# Side-chain swaps in a nanobody against a UPF0033 domain-containing protein

Target, a bacterial UPF0033 domain-containing protein: MILTRPLPADESLDTRGLYCPLPVVKTAERMKELQDGTLLEVLSDDAGIEADLPAWCAGFGHEYLGSFRDGGQWRLYVRKKMVD

Starting nanobody (VHH), numbered sequentially along the chain: QVQLVESGGGPVEAGGSLRLSCAASGRTSDIYGMAWFRQAPGKEREFLSVLVWSTDSTSIADSVKGRFTMSRDPAKITVYLQMNGLKPEDTAVYYCAAGFSFLSLLRRLLGENVDWGQGTQVTVSS

Computed backbone of the complex, before any changes:
């Protein structure tokens, strides 16, 4: 989903300058440190990130909320899964 | 099933170079990507580099950027790690891994349920 405005995220992670699959690796590492339900903003300029990050969310049970195009880069929003 | 064999390690003096190889055999036609890791005694396994086969795209960890490069032989399912400017802190066992999809490769990069081979020892003397 392409957003028209950035979301008010709880945390932000900068993965610019990295490309497939490293932005997702860095996101996964950061997710281990976050509380369930935390909204994480991921910054990326990788051409494949808009496909890769949703695929990771689906595969690992996190919620993908969308992406906002900010000039030549992406701000992507993911929420850490709620664990029972 | 795919078998991975790491080779090319050995003793080297600080400032020297080595080229590691990882040869894949078995059912290799479906490999999506391959990666290099290392583990020093008493430390957690560290990601070094990854290559996506279809695009020949590589990514290198910041800790070794500028000194290590990853490449492949397109005629064989073999990847290489060229290591230059070696330092004593590069002393470790070096491992390769393969993934058969984006998610499978990603799981290996995150360290989940991976059967590591014996690796190849690199020892850098000062």
């Amino acid at each position: 989903m392409i957003l028209t405005r950035p979301l008010p995220a709880d945390e932000s992670l900068d993965t610019r300058g990295l490309y497939c699959p490293l932005p997702v690796v860095k996101t996964a590492e950061r997710m281990k440190e976050l509380q369930d339900g935390t909204l994480l903003e991921v910054l990326s300029d990788d051409a494949g990130i808009e496909a890769d990050l949703p695929a990771w969310c689906a595969g690992f049970g996190h919620e993908y909320l969308g992406s906002f195009r900010d000039g030549g880069q992406w701000r992507l929003y993911v929420r850490k899964k709620m664990v029972d | 099933q795919v078998q991975l064999v790491e080779s090319g390690g050995g003793p080297v003096e600080a400032g020297g170079s080595l080229r590691l190889s990882c040869a894949a055999s078995g059912r290799t036609s479906d490999i999506y990507g391959m990666a290099w890791f290392r583990q020093a005694p008493g430390k957690e396994r560290e990601f070094l580099s990854v290559l996506v086969w279809s695009t020949d795209s590589t990514s290198i960890a910041d800790s070794v950027k500028g000194r290590f490069t990853m490449s492949r032989d397109p005629a064989k399912i073999t990847v290489y790690l060229q290591m230059n400017g070696l330092k004593p802190e590069d002393t470790a066992v070096y491992y390769c891994a393969a993934g058969f999809s984006f998610l499978s490769l990603l799981r290996r990069l995150l360290g989940e349920n991976v059967d590591w081979g014996q690796g190849t020892q690199v020892t850098v003397s000062s």

All structures and binding effects described here were predicted by computation, and none was measured in an experiment.

## Trial 1: F102Y and L103D

Both swaps fell in CDR3 of the starting nanobody, which served as the template. It had no reliable placement on the target, so neither old residue had known partners. The pair was predicted to bind worse. The variant was also poorly placed, leaving open whether the added hydroxyl or the new negative charge mattered.

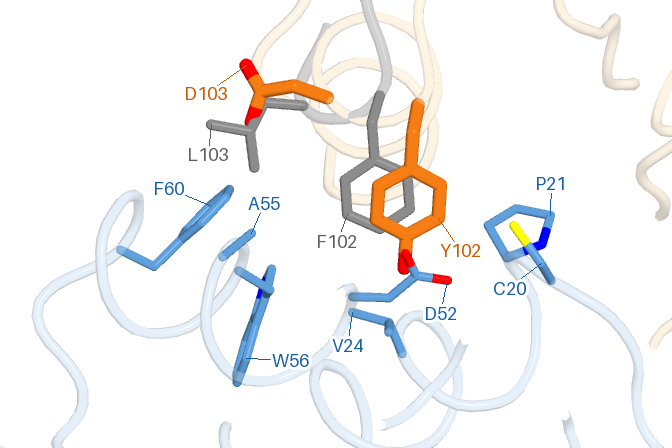
F102Y and L103D near target V24, D52, W56 and F60, with old side chains in gray, new ones in orange and target residues in blue. Each close-up shows one of several predicted models, with close polar atoms joined by dashes; a bond that most other predictions lack is treated as absent in the text.

## Trial 2: F102Y and L110V

The same tyrosine swap was combined with a shorter side chain at CDR3 position 110, where the leucine's contacts were also unknown. This variant ranked lower than the template, and its position stayed uncertain. The shared F102Y became a suspect, though it was never tested alone.

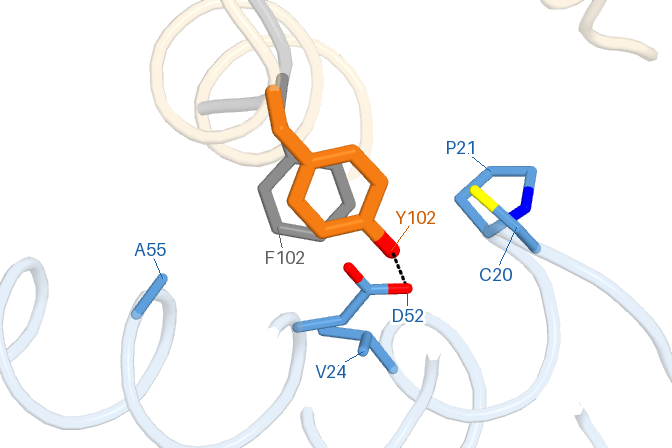
F102Y beside target P21, V24, D52 and A55.

## Trial 3: S59M

In CDR2, a small serine with no established partner became a long, flexible methionine. The swap was expected to hurt. No dependable binding arrangement emerged, so contacts could not explain the result.

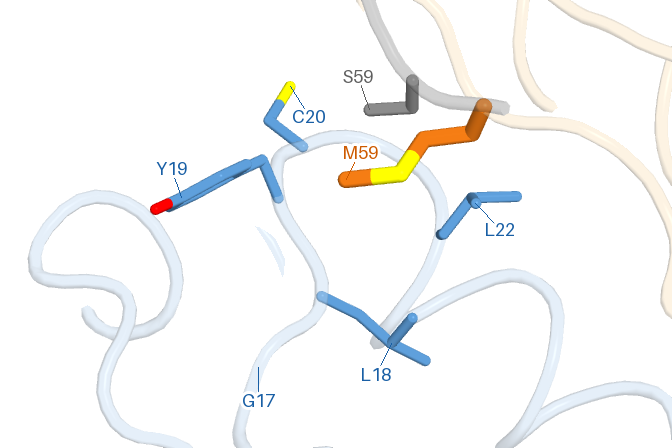
S59M with target Y19, C20 and L22.

## Trial 4: L106G

This swap removed the side chain of CDR3 residue L106, whose partners were undetermined. Glycine came out behind in the prediction. Docking remained unresolved, but losing hydrophobic surface and loosening the backbone were both plausible costs.

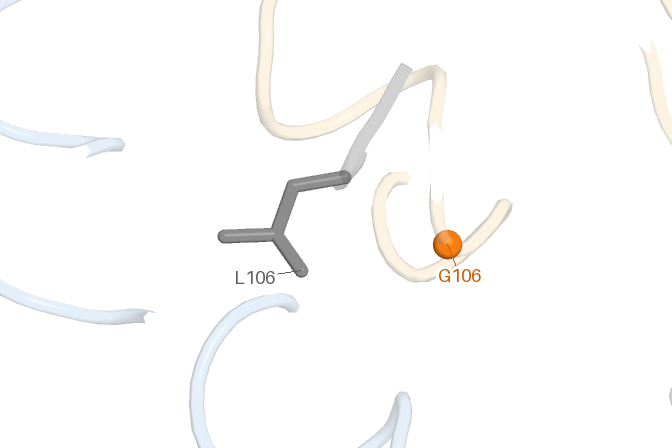
L106G, with the old binder overlaid on the new pose and no target residue near enough to draw.

## Trial 5: L103W and L106D

Two CDR3 leucines, neither with assignable contacts, became a bulky tryptophan and a charged aspartate. Together they were predicted to be harmful. With no trustworthy model of the complex, the effects of bulk and charge could not be separated.

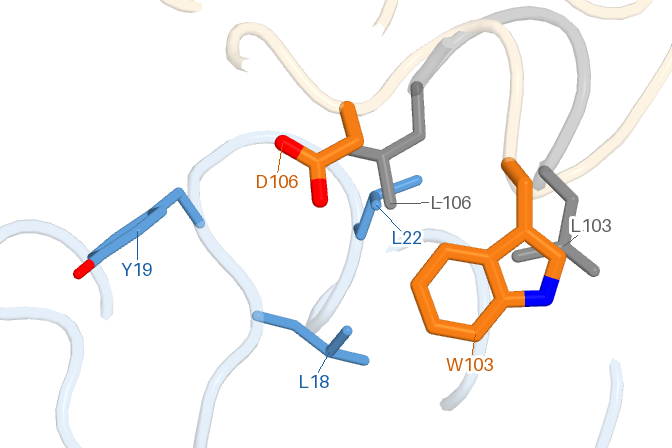
L103W and L106D with target L18, Y19 and L22, the old binder overlaid on the new pose.

## Trial 6: S59R and L110M

Arginine replaced S59 in CDR2 and methionine replaced L110 in CDR3, both at sites without known partners. The prediction put the pair behind the template, again without a settled orientation. Along with trial 3, this hinted that long side chains suited position 59 poorly.

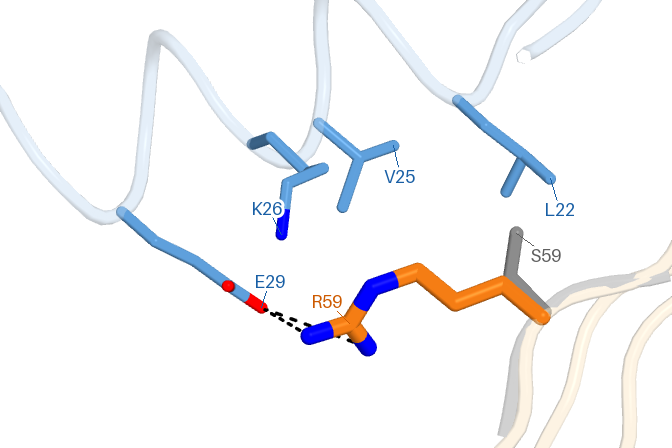
S59R near target L22, V25, K26 and E29, the old binder overlaid on the new pose.

## Trial 7: L110E and E112L

These swaps exchanged a leucine and a glutamate in CDR3, where the template's contacts were still undefined. The exchange ranked lower and gave no clear interface. Since composition was unchanged, the location of the charged and hydrophobic side chains apparently mattered.

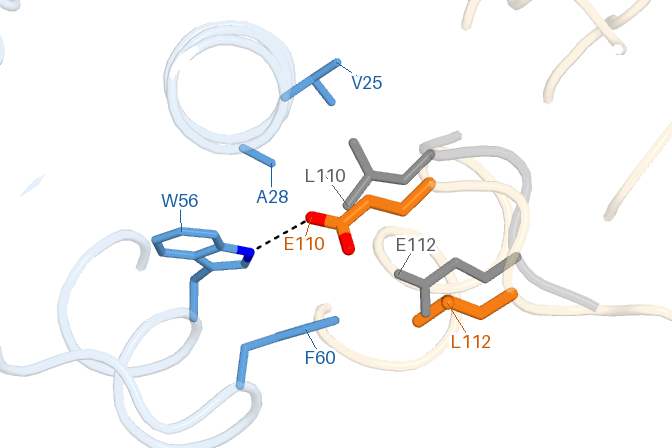
L110E and E112L with target V25, A28, W56 and F60.

## Trial 8: L106R

CDR3 residue L106, still without identified partners, became a positively charged arginine. Binding was predicted to be worse, and the placement stayed doubtful. Read beside the glycine and aspartate variants, this suggested that position 106 needed a hydrophobic side chain.

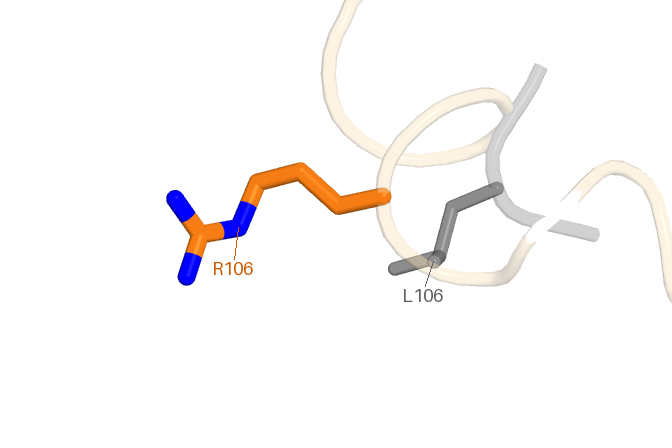
L106R, with the old binder overlaid on the new pose and no target residue in range.

## Trial 9: F100L

Near the beginning of CDR3, a phenylalanine with unknown contacts became a smaller leucine. The swap was expected to help, and the variant became the template. The nanobody could now be placed on the target, yet L100 made no lasting contact with it. The benefit may have been indirect, perhaps through the way CDR3 folded against the nanobody's body.

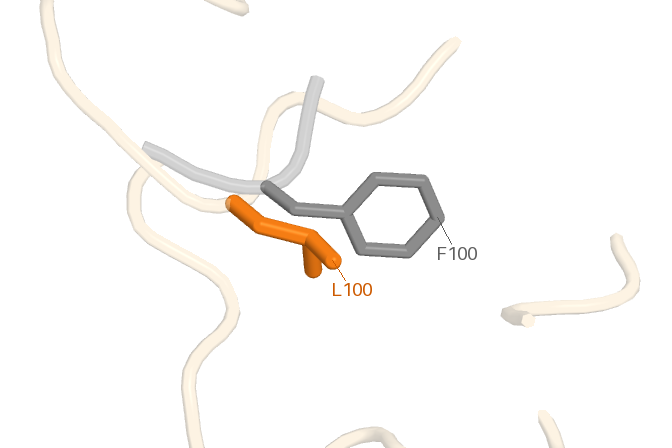
F100L, with no target residue close enough to show.

## Trial 10: D30G and S57R

D30 in CDR1 had no consistent target contact, while S57 in CDR2 only grazed target Y19. Changing them to glycine and arginine came out ahead in the prediction, and both swaps were carried forward.

G30 remained uninvolved, R57 lay against Y19, and binder V52 lost its contact with target C20. Arginine's long chain and flat, charged tip suit an aromatic ring, which made R57 the likelier contributor, although neither swap was isolated.

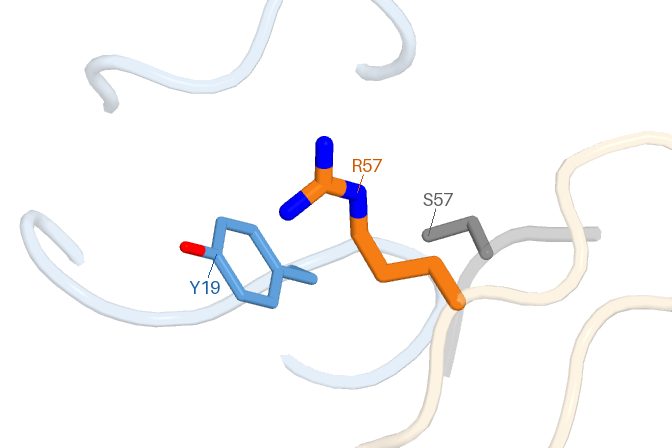
S57R next to target Y19.

## Trial 11: L109S

L109 in CDR3 rested on target P21 and V25 and was changed to serine. The variant was predicted to bind far worse. It also lost its well-defined placement, probably because a short, polar side chain could not cover this hydrophobic patch where a target loop meets a helix.

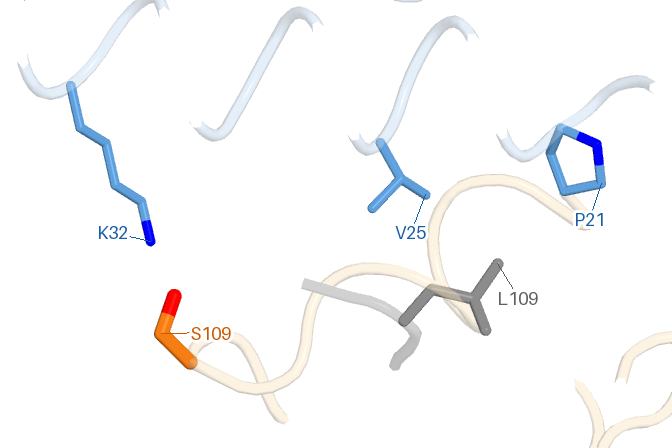
L109S with target P21, V25 and K32, the variant overlaid on the earlier design's pose.

## Trial 12: V50I

V50 in CDR2, which touched target P21 and L22, was lengthened by one carbon to isoleucine. This ranked far lower, and the complex could no longer be modelled reliably. Both residues are hydrophobic and branch next to the backbone, so lack of room was the likely explanation.

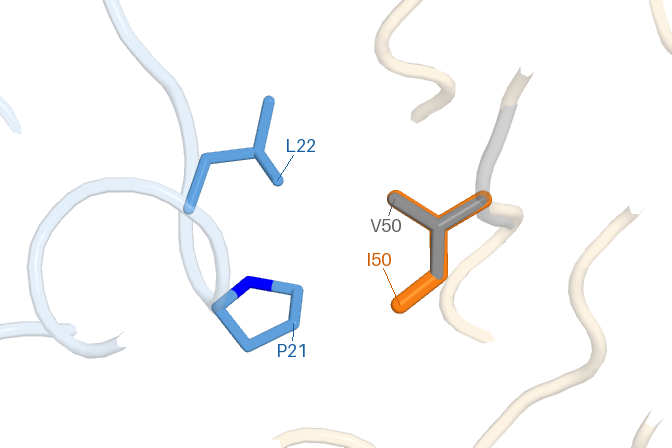
V50I beside target P21 and L22, the variant overlaid on the earlier design's pose.

## Trial 13: S59P and L106I

Before these swaps, S59 in CDR2 touched target L22, and L106 in CDR3 lay against target V24, V25 and W56. The pair came out far ahead in the prediction and entered the template.

P59 reached target Y19 as well as L22, while I106 sat on target P21 and V24. Binder R57 gained a salt bridge to target D46, and binder L103 settled against target W56 and G59. Binder F102 and L109 left target P21, and binder L110 left target F60. Proline's compact ring and isoleucine's different branching may have let the two loops seat better, but the credit could not be divided.

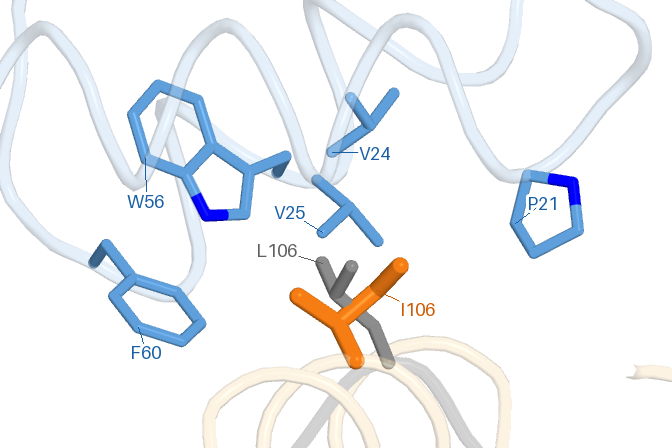
L106I among target P21, V24, V25, W56 and F60.

## Trial 14: I106L and L110M

In CDR3, I106, which touched target P21 and V24, reverted to leucine, while L110, which touched target A28, became methionine. The combination was expected to hurt greatly, and no reliable placement survived. Both swaps kept hydrophobic character, suggesting that shape mattered along this target helix. Either could have been responsible, as L110M had also featured in the lower-ranked pair of trial 6.

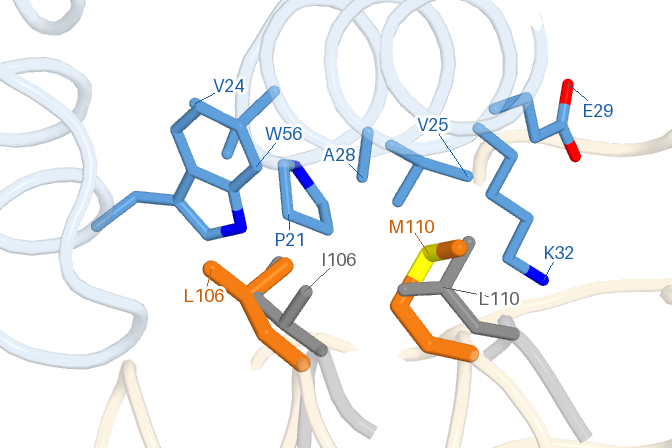
I106L and L110M with target P21, V24, V25 and A28.

## Trial 15: V50F

V50 in CDR2, now touching only target P21, was replaced by phenylalanine. This was predicted to be very harmful, and the binding arrangement became uncertain. As with isoleucine, the larger side chain probably crowded a space that valine already filled.

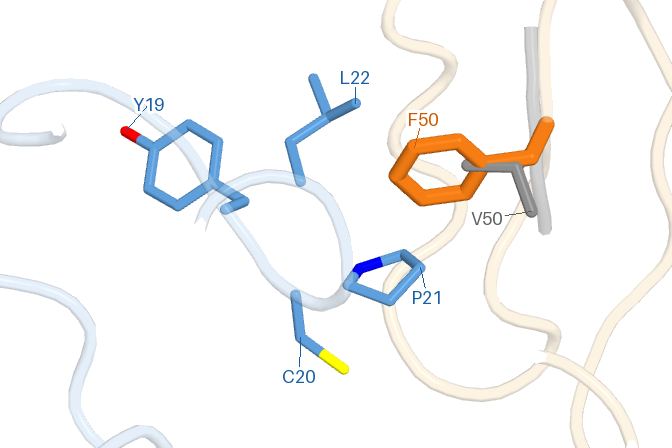
V50F near target Y19, C20, P21 and L22.

## Trial 16: P59S and G111Q

P59 in CDR2, lying against target Y19 and L22, went back to serine, and G111 in CDR3, which had no stable contact, became glutamine. The pair was predicted to be harmless but no real improvement, so the template stayed.

S59 kept only L22, and Q111 found no regular partner. Binder V52 regained target C20, while the salt bridge from binder R57 to target D46 disappeared. Unless Q111 compensated, proline was dispensable, which pointed tentatively to I106 as the main contributor in trial 13.

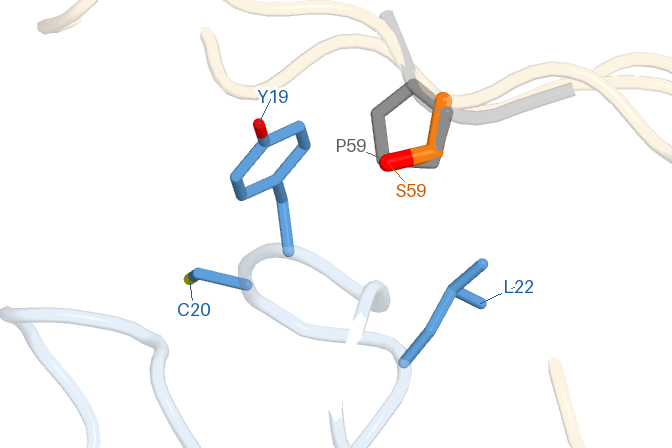
P59S with target Y19, C20 and L22.

## Trial 17: R57H and P59K

Both swaps were in CDR2, where R57 lay against target Y19 and paired with target D46, and P59 touched target Y19 and L22. The variant ranked far lower and had no dependable placement. Histidine lacks arginine's reach and is mostly uncharged, while lysine put a long, charged chain at a site that had favored compact residues. Either change could have disturbed the fit around Y19.

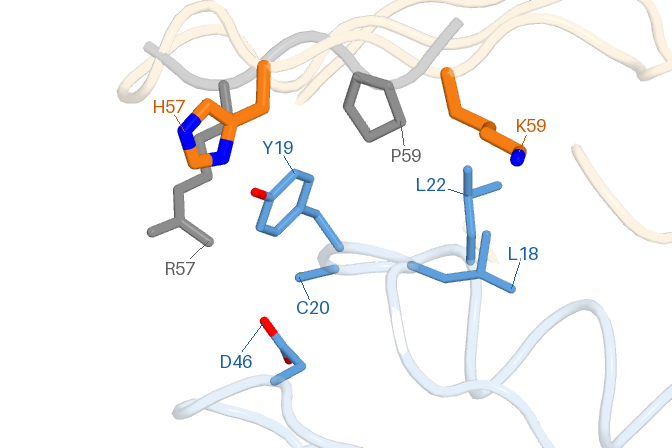
R57H and P59K with target Y19, L22 and D46.

## Trial 18: R108V

R108 in CDR3, which made no sustained target contact, became valine. The variant was predicted to bind better and was kept.

V108 did not engage the target either. Binder R57 lost its salt bridge to target D46, and binder I106 lost target P21, so the contacts did not explain the gain. An indirect effect on the shape or charge of CDR3 was possible.

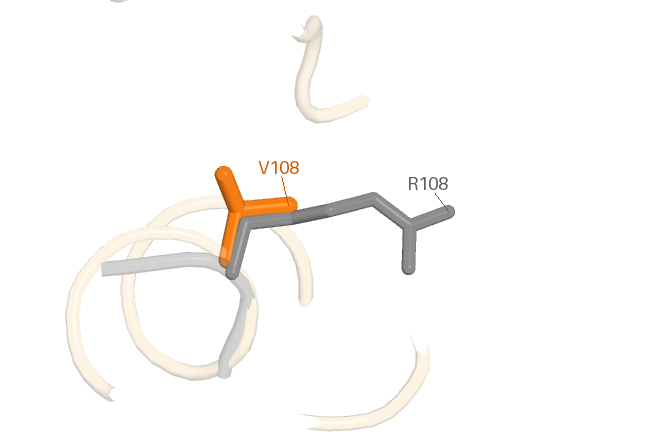
R108V, with no target residue near enough to draw.

## The resulting design

The trial 18 variant was the best overall, carrying D30G, S57R, S59P, F100L, L106I and R108V. It ranked far higher than the starting nanobody, and its interface was predicted with confidence.

Final sequence: QVQLVESGGGPVEAGGSLRLSCAASGRTSGIYGMAWFRQAPGKEREFLSVLVWSTDRTPIADSVKGRFTMSRDPAKITVYLQMNGLKPEDTAVYYCAAGLSFLSLIRVLLGENVDWGQGTQVTVSS

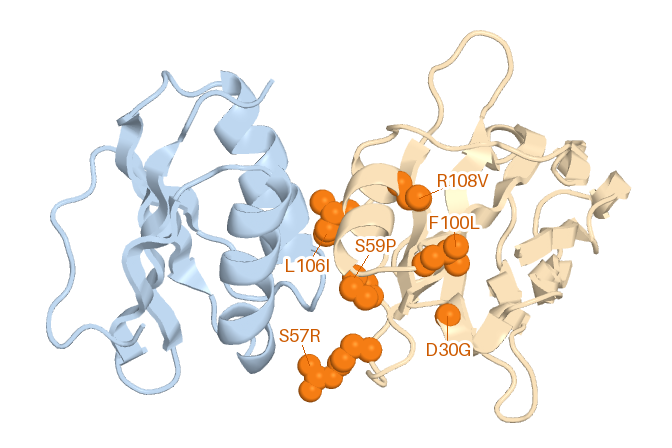
The final complex, with the target in pale blue, the binder in pale orange and side chains that differ from the start as orange spheres.

## What this target wants from a binder

The predictions favored close-fitting hydrophobic cover of the target's helical surface by CDR3. Binder F102 lay against target V24, D52, A55 and W56, and binder L103 against target W56, G59 and F60. Binder I106, L109 and L110 covered target V24, V25 and A28, respectively. Two charged binder residues completed this side, with R107 resting on target F60 and E112 forming a salt bridge to target K32.

Around the target's Y19–P21 loop and the adjoining L22, the predictions favored mostly compact side chains. Binder V50 and V52 met P21, P59 touched Y19 and L22, and framework F47 also met L22. Serine appeared acceptable at position 59. Binder R57 lay against Y19 and hydrogen-bonded to it, whereas its salt bridge to target D46 seemed optional. F47, V52 and R107 were never varied, so their roles rested on the modelled structure alone.

The clearest binder changes to avoid were enlarging V50, putting serine at 109, placing glycine or arginine at 106, and putting methionine at 59. Swaps at 102, 103, 110 and 112 also fared poorly, though only in pairs. Away from the direct contacts, the predictions favored leucine at 100 and valine at 108, suggesting that residues that shape CDR3 can matter alongside those that touch the target.